# Antibody substitutions against a CinA domain protein

This site on a CinA domain protein from Alistipes putredinis posed a problem of mixed chemistry. Its helices and strands presented hydrophobic side chains beside both acidic and basic ones, so an antibody Fv had to cover a greasy surface while accommodating charges of either sign.

Target sequence: MVAYSNESKSNLLGVDPETIACRGAVSEEVARQMAEGARRTAGADYAVATTGIAGPAGGTEQKPVGTVWMAVAGPHRTVTLLKQCGTDRGQIIDRASAFALALLRDEIERDAAGE

Starting Fv: VH: QVQLQQSGADLVRPGASVKLSCTASGFLDTDYQIHWVKQRPEQGLEWIGRIYPDDGRTKYAPKFQDKATLTADTSSNTAYLQLSSLTSEDTAVYYCGRDFLLDSWGQGTTLTVSS VL: DIVMTQSQKLMSTSVGDRVSITCKASQILLNFLAWYQQKPGQSPKPLIYLGKYRDTGVPDRFTGSGSGTDFTLTINNVQSDDLADYFCLQHYSSVFTFGAGTKLELK

Folding the sequences together gives this model.
Amino acid sequence: MVAYSNESKSNLLGVDPETIACRGAVSEEVARQMAEGARRTAGADYAVATTGIAGPAGGTEQKPVGTVWMAVAGPHRTVTLLKQCGTDRGQIIDRASAFALALLRDEIERDAAGE
Amino acid sequence: QVQLQQSGADLVRPGASVKLSCTASGFLDTDYQIHWVKQRPEQGLEWIGRIYPDDGRTKYAPKFQDKATLTADTSSNTAYLQLSSLTSEDTAVYYCGRDFLLDSWGQGTTLTVSS
Amino acid sequence: DIVMTQSQKLMSTSVGDRVSITCKASQILLNFLAWYQQKPGQSPKPLIYLGKYRDTGVPDRFTGSGSGTDFTLTINNVQSDDLADYFCLQHYSSVFTFGAGTKLELK
């Protein structure tokens, strides 16, 4: 599920517009809500979401180009991760996808261990 | 900035126990699993185990299951490594590391067990 | 436990050279392998994640390659600042294991 606009995040994934207004689209809370919304909409056991600044524009000093928030929503919790994924748009997208899928695997493995 | 601050160097007698600490600050995400790594002089790195502070789940390398106990205090963002029944083999630098990628490391704590 | 073998314990090189440091796993890891650099008196520093992705600030002359069981860290145009110990780490298993390390020194 791909939601590039703030409106799509709200309409498709149920992201609270107040959260986007207060924290920005690239934030822990938006990533969390996107993952939880995706999990709910798909009826899946797990969902992963990323929101980030792939560039070339859109960065700030606090959130430079390459800033990516990731979230994995599972049956018990949602975990988040913040990574700087480089400065080139293609590289950022590739790295964000790889790190997000690795986070998903880690969370599934954590749940399976049951300890 | 993000930081893992470890407790200071310690000198202990054989047979004693010690509790080393690792305090996280500046991290914005919730994937804060803490790993512990041992490095003896002239030897490589040995993974001891990890803890998920929010629910207390742990995993240990088999070699350390009877030597190490990992705990955490989420109110202070501090993880602990307790080592029991100390011998000269426990003389090492101990590192903490954060997240499943070990992308942040503490400065290390030197433990000396003297006969 | 997954055994990680770095067959070269010590490699001698000259500034400007290309060196390859290898790491072999006792089983298939997919891409769950990382590389770390450690200089004397310092903590390990991440270089490469997931087999090939450079950490922020790592120069382009460091490249990671390989998959499955055979992984390589290549340093092109070696600089004096690159003289350090290099460790691979597998995080495919819930029990992580490091290679024994490779020391890179000047010839």

All structures were modelled, and all effects on binding were judged by computation rather than measured. Residue numbers run sequentially along each chain and follow no antibody scheme. Each variant was compared with the parent sequence, meaning the best design up to that point.

## Heavy-chain D to Y at position 31, light-chain F to Y at position 32

The first variant combined heavy-chain D to Y at position 31 with light-chain F to Y at position 32, and it came out ahead in the prediction. In CDR-H1, D31 had placed a negative charge near target D106. The tyrosine instead hydrogen-bonded to D106 and lay against target L103, while keeping the contact with V79 and the backbone pairing with T80. In CDR-L1, Y32 covered target A102 and R105 just as phenylalanine had.

Heavy-chain Y52 also gained a hydrogen bond to target D106, although heavy-chain D99 lost its salt bridge to target K83. Relief of charge repulsion was a plausible reason for the gain, but neither substitution was tested alone. Both were carried forward.

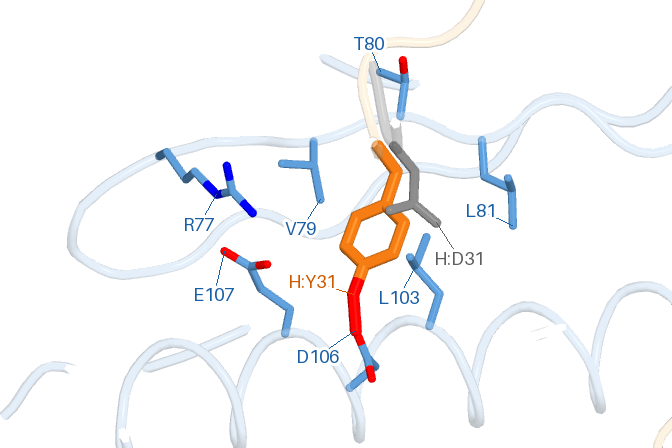
Heavy-chain D to Y at position 31 beside target V79, T80, L103 and D106, with the old side chain gray, the new one orange and target residues blue. The close-ups each come from a single predicted structure, whose polar contacts are dashed; the text follows the consensus of the predictions, so the two can differ.

## Heavy-chain Y to W at position 31, light-chain T to Y at position 56

Heavy-chain Y to W at position 31, together with light-chain T to Y at position 56, left predicted binding about the same. The tryptophan found no lasting contact, but neighbouring heavy-chain Y32 took over the interactions with target V79, L103 and D106, which may have cushioned the loss. Heavy-chain L28 and D29 gave up some packing. In CDR-L2, Y56 exchanged a hydrogen bond to the target Q84 backbone for contact with T87. The parent sequence was retained.

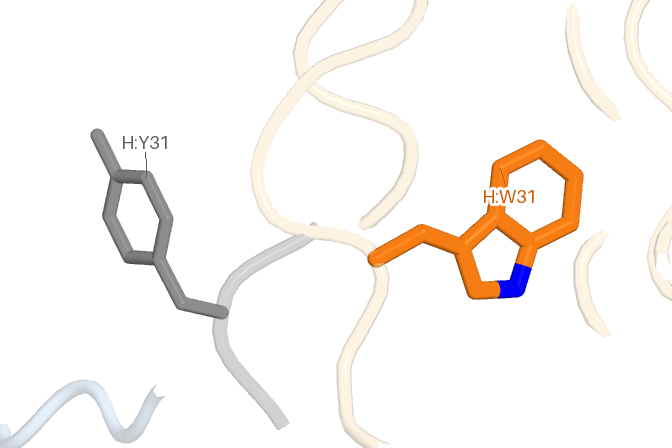
Heavy-chain Y to W at position 31, with the old binder laid onto the new pose and no target residue near enough to draw.

## Heavy-chain D to F at position 29

With heavy-chain D to F at position 29, the Fv was predicted to bind far more weakly. This CDR-H1 aspartate had rested against target W69 and L81 and hydrogen-bonded to the backbone of L82. The variant could not be placed reliably on the target, so its contacts were unknown. A phenyl ring cannot accept a backbone hydrogen bond as a carboxylate can, and it may also have been too bulky beside the strand. The substitution was dropped.

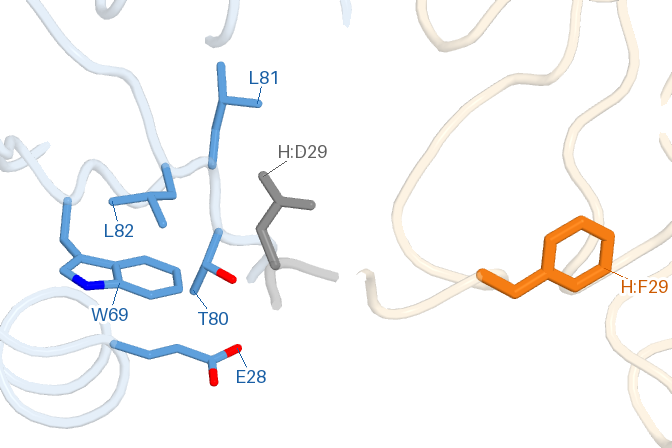
Heavy-chain D to F at position 29, with the variant laid onto the earlier pose near target W69, L81 and L82.

## Light-chain Y to K at position 53 and T to V at position 56

The predicted effect of light-chain Y to K at position 53 plus T to V at position 56 was negative. In CDR-L2, Y53 had hydrogen-bonded to target D94 and lain across D94, R95 and A98. Lysine formed a salt bridge with D94 but kept only the packing against A98. Valine lost the hydrogen bond to the target Q84 backbone and merely grazed Q84 and G86.

Light-chain L50 and Y92 lost some packing as well. The new charge pair apparently did not repay these losses, though the cost could not be assigned to either substitution. Neither was kept.

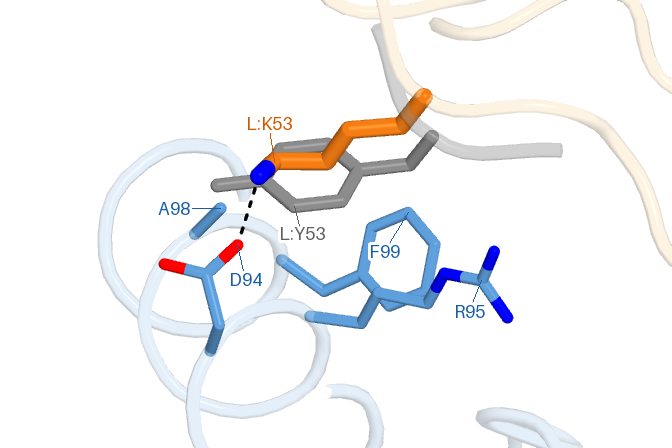
Light-chain Y to K at position 53, with target D94, R95, A98 and F99.

## Heavy-chain Q to K at position 33, light-chain Y to E at position 92

Pairing heavy-chain Q to K at position 33 with light-chain Y to E at position 92 made little difference to the prediction. In CDR-H1, lysine turned a hydrogen bond with target D106 into a salt bridge. In CDR-L3, glutamate kept the backbone hydrogen bond to target R105, but lost the tyrosine's packing and formed no salt bridge in return. Charged groups pay a price for leaving water, which may explain why complementary charges brought no net benefit. The parent sequence stood.

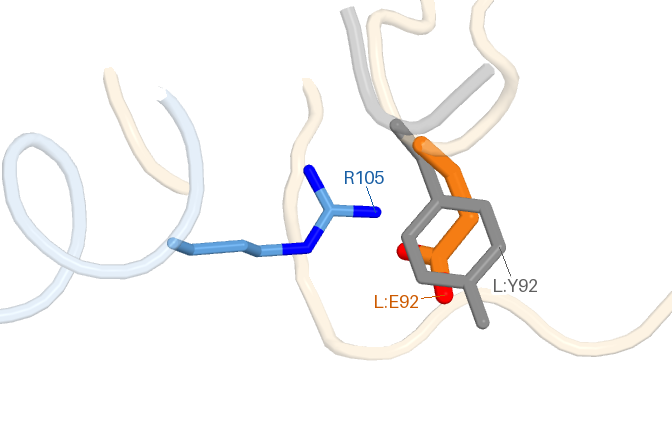
Light-chain Y to E at position 92, next to target R105.

## Heavy-chain D to S at position 99

Heavy-chain D to S at position 99 came out roughly level in the prediction. In the parent sequence this CDR-H3 aspartate only brushed target L81, and serine made no persistent contact. The position seemed to contribute little directly, and the serine was not adopted.

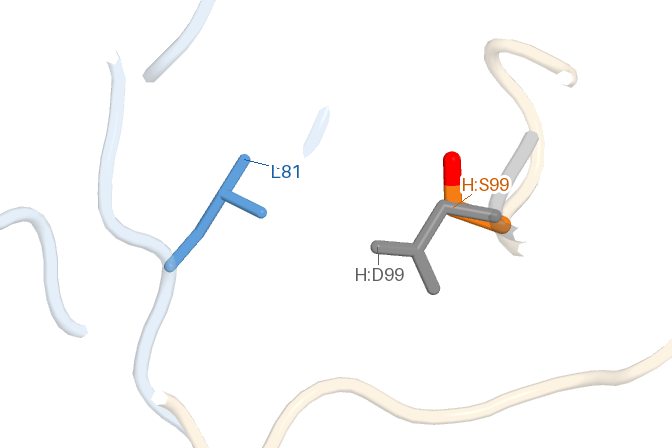
Heavy-chain D to S at position 99, near target L81.

## Heavy-chain Y to N at position 31, light-chain T to G at position 56

A variant with heavy-chain Y to N at position 31 and light-chain T to G at position 56 was predicted to bind about as tightly as the parent sequence. Asparagine preserved the backbone pairing with target T80 and touched L81 and L103, without the hydrogen bond to D106. Glycine let go of target Q84.

Since tyrosine, tryptophan and asparagine were all tolerated at heavy-chain position 31, any earlier benefit there may have come from removing the acid more than from adding a particular side chain. Neither substitution was carried forward.

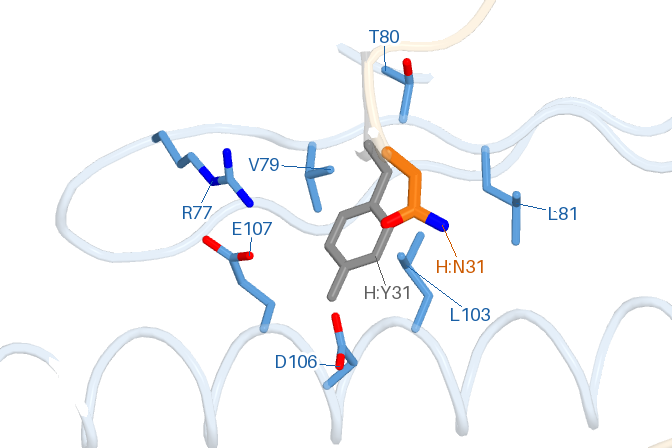
Heavy-chain Y to N at position 31, among target V79, T80, L81, L103 and D106.

## Light-chain Y to F at position 53

For light-chain Y to F at position 53, the predicted effect was neutral. Phenylalanine lost the hydrogen bond to target D94, while its ring still covered D94, R95 and A98. The hydroxyl therefore appeared dispensable, perhaps because water could satisfy D94 equally well. Tyrosine stayed in the parent sequence.

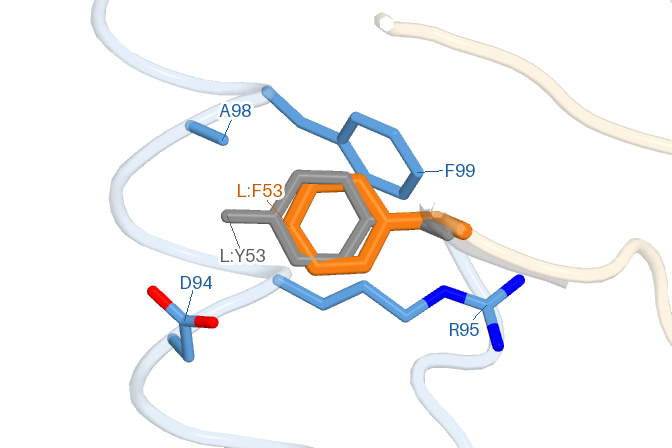
Light-chain Y to F at position 53, alongside target D94, R95, A98 and F99.

## Heavy-chain R to Q at position 57

After heavy-chain R to Q at position 57, the Fv was predicted to bind more tightly. The CDR-H2 arginine had contacted target R110 and G114 and hydrogen-bonded to the R110 backbone, but it brought its own positive charge close to that of R110. Glutamine kept the hydrogen bond and shed both the charge and the packing.

Heavy-chain D54 gained a salt bridge with target R110, and heavy-chain D99 regained its bridge to target K83. Removing the repulsion probably outweighed the lost packing. This variant became the parent sequence.

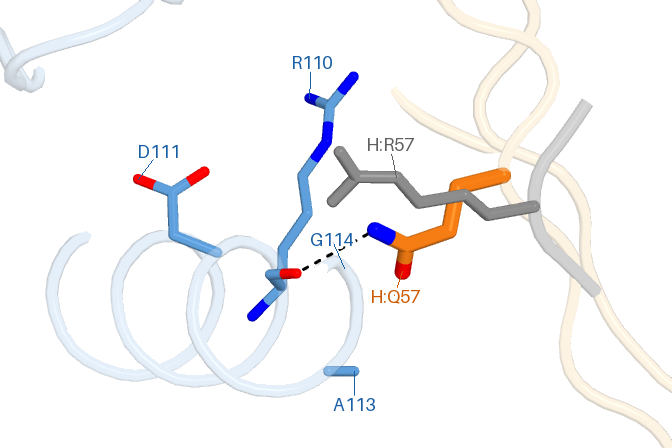
Heavy-chain R to Q at position 57, with target R110, D111, A113 and G114.

## Heavy-chain L to D at position 28 and D to T at position 99

Heavy-chain L to D at position 28 and D to T at position 99 together had a positive predicted effect. In CDR-H1, leucine had touched target W69 and L82, whereas aspartate touched only W69. In CDR-H3, threonine gave up the salt bridge to target K83 and scarcely reached L81.

Heavy-chain T30 picked up contact with target V79, while light-chain R54 again sat near the like charge of target R95. These contacts did not explain the improvement, and neither substitution could be credited alone. Both entered the parent sequence.

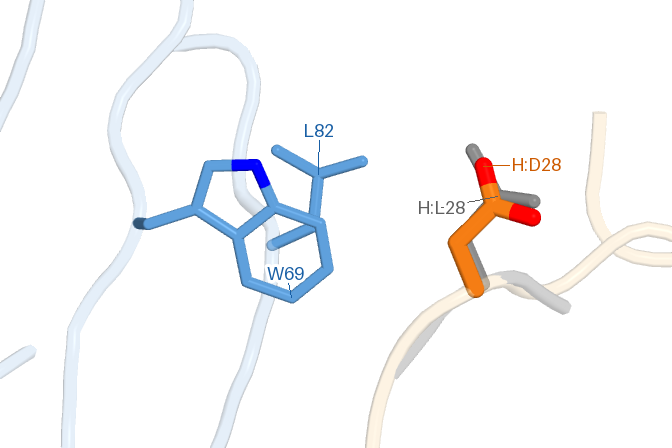
Heavy-chain L to D at position 28, beside target W69 and L82.

## Light-chain L to M at position 50

The prediction hardly moved with light-chain L to M at position 50. The CDR-L2 leucine had sat on target A98, F99 and A102, and methionine retained F99 and A102. Heavy-chain F100 and L101 added contacts with target L81 and K83, respectively. Either hydrophobic side chain seemed to suit this nonpolar helix face, and leucine was kept.

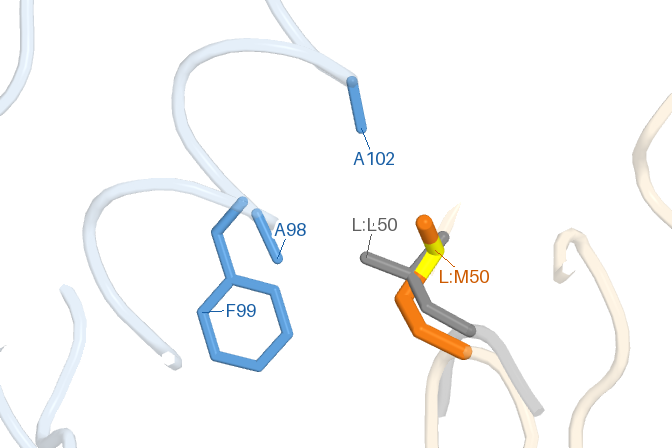
Light-chain L to M at position 50, with target A98, F99 and A102.

## Heavy-chain D to W at position 29 and Q to W at position 57

The variant carrying heavy-chain D to W at position 29 and Q to W at position 57 came out behind in the prediction. W29 held none of the aspartate's contacts with target W69, L81 and L82. W57 leaned on target R110 but lost the hydrogen bond to its backbone.

The Fv shifted, heavy-chain T30 lost its backbone pairing with target T80, and heavy-chain Y31 met target E28 and R32. The result fitted the idea that bulk at position 29 dislodged CDR-H1, although W57 may have contributed. Both substitutions were discarded.

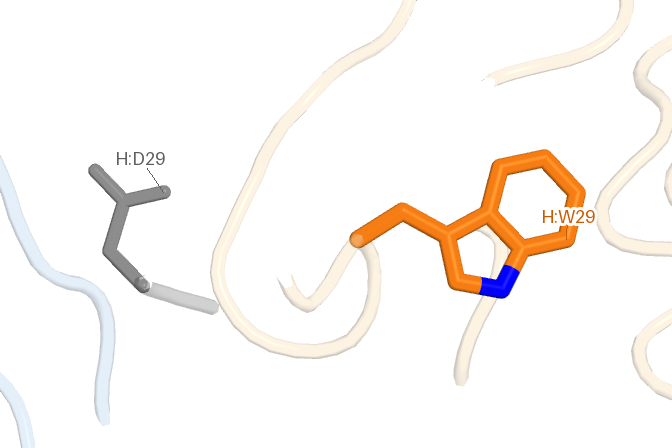
Heavy-chain D to W at position 29, with the old binder superposed on the new pose and no target residue within drawing range.

## Heavy-chain D to I at position 54 and F to S at position 100

Heavy-chain D to I at position 54 with F to S at position 100 had a strongly negative predicted effect. In CDR-H2, isoleucine replaced the salt bridge to target R110 with a glancing contact. In CDR-H3, phenylalanine had covered target A102, L103 and D106, whereas serine offered only a hydrogen bond to D106.

CDR-H1 also lost packing against target V79 and L103. Removing the ring plausibly left a hydrophobic patch poorly covered, but that cost could not be separated from the lost salt bridge. The parent sequence was unchanged.

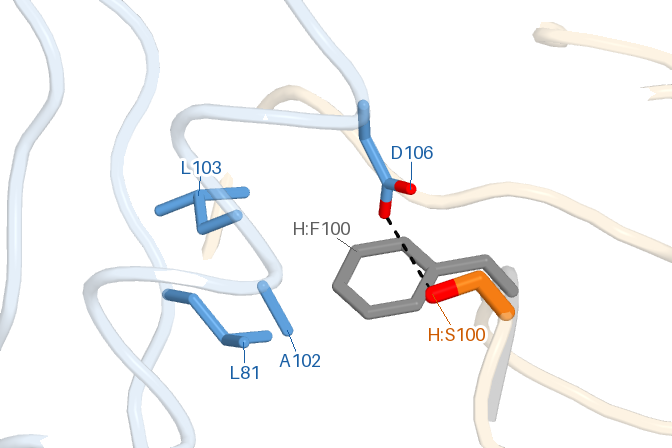
Heavy-chain F to S at position 100, with target L81, A102, L103 and D106.

## Heavy-chain D to K at position 29 and D to G at position 103

Weaker binding was predicted for heavy-chain D to K at position 29 combined with D to G at position 103. Lysine made no stable contact where aspartate had engaged the target strand, and glycine in CDR-H3 removed the salt bridge to target K83. Heavy-chain D28 left target W69, and the backbone pairing of heavy-chain T30 with target T80 broke again. This resembled the earlier trouble at position 29, though either substitution could have been costly. Neither was retained.

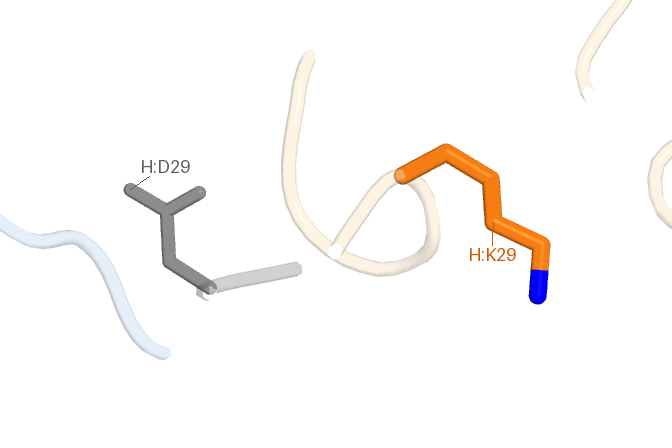
Heavy-chain D to K at position 29, with the old binder overlaid on the new pose and no target residue close enough to show.

## Light-chain Y to N at position 53

Light-chain Y to N at position 53 finished about even in the prediction. Asparagine touched target R95 but lost the contacts with D94 and A98. Heavy-chain F100 took up contact with target F99 as light-chain Y49 moved from F99 to target K83. Even the ring thus seemed optional, suggesting that the earlier lysine variant had suffered from its positive charge near target R95 or from the accompanying valine. The asparagine was not carried forward.

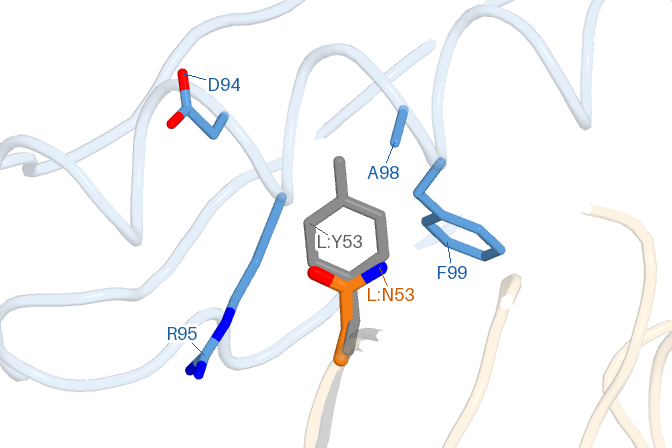
Light-chain Y to N at position 53, near target D94, R95, A98 and F99.

## The resulting design

The best design carried heavy-chain L to D at position 28, D to Y at position 31, R to Q at position 57 and D to T at position 99, plus light-chain F to Y at position 32. It came out far ahead of the starting Fv in the prediction, and its interface was modelled with confidence.

Final Fv: VH: QVQLQQSGADLVRPGASVKLSCTASGFDDTYYQIHWVKQRPEQGLEWIGRIYPDDGQTKYAPKFQDKATLTADTSSNTAYLQLSSLTSEDTAVYYCGRTFLLDSWGQGTTLTVSS VL: DIVMTQSQKLMSTSVGDRVSITCKASQILLNYLAWYQQKPGQSPKPLIYLGKYRDTGVPDRFTGSGSGTDFTLTINNVQSDDLADYFCLQHYSSVFTFGAGTKLELK

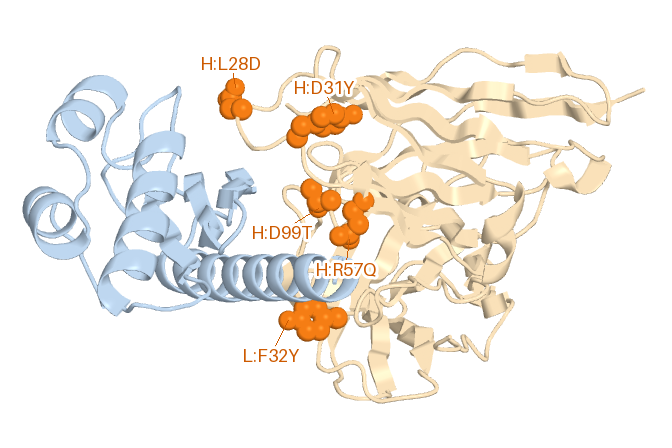
The whole final complex, with the target pale blue, the binder pale orange and side chains that differ from the start as orange spheres.

## What the predictions favored

Along the target strand, the predictions favored a short, hydrogen-bonding aspartate at heavy-chain position 29, next to the backbone pairing of heavy-chain T30 with target T80. The nonpolar helix face was covered by hydrophobic or aromatic side chains: heavy-chain F100 and light-chain Y32, Y49 and L50, with methionine tolerated at the last. In the final model, heavy-chain Y32 rather than Y31 lay on target V79 and L103 and hydrogen-bonded to D106 and E107.

Around this core, the favored design had neutral polar groups facing target D106, acidic heavy-chain D54 and D55 with neutral Q57 facing target R110, and acidic heavy-chain D103 facing target K83. Heavy-chain positions 31 and 99 and light-chain position 53 accepted several uncharged side chains.

The predictions argued against large side chains at heavy-chain position 29, against a positive charge beside target R110, and against losing heavy-chain F100 and D54 together. Less certainly, they also disfavored an acid beside target D106. Variants that introduced a lysine salt bridge showed no predicted advantage.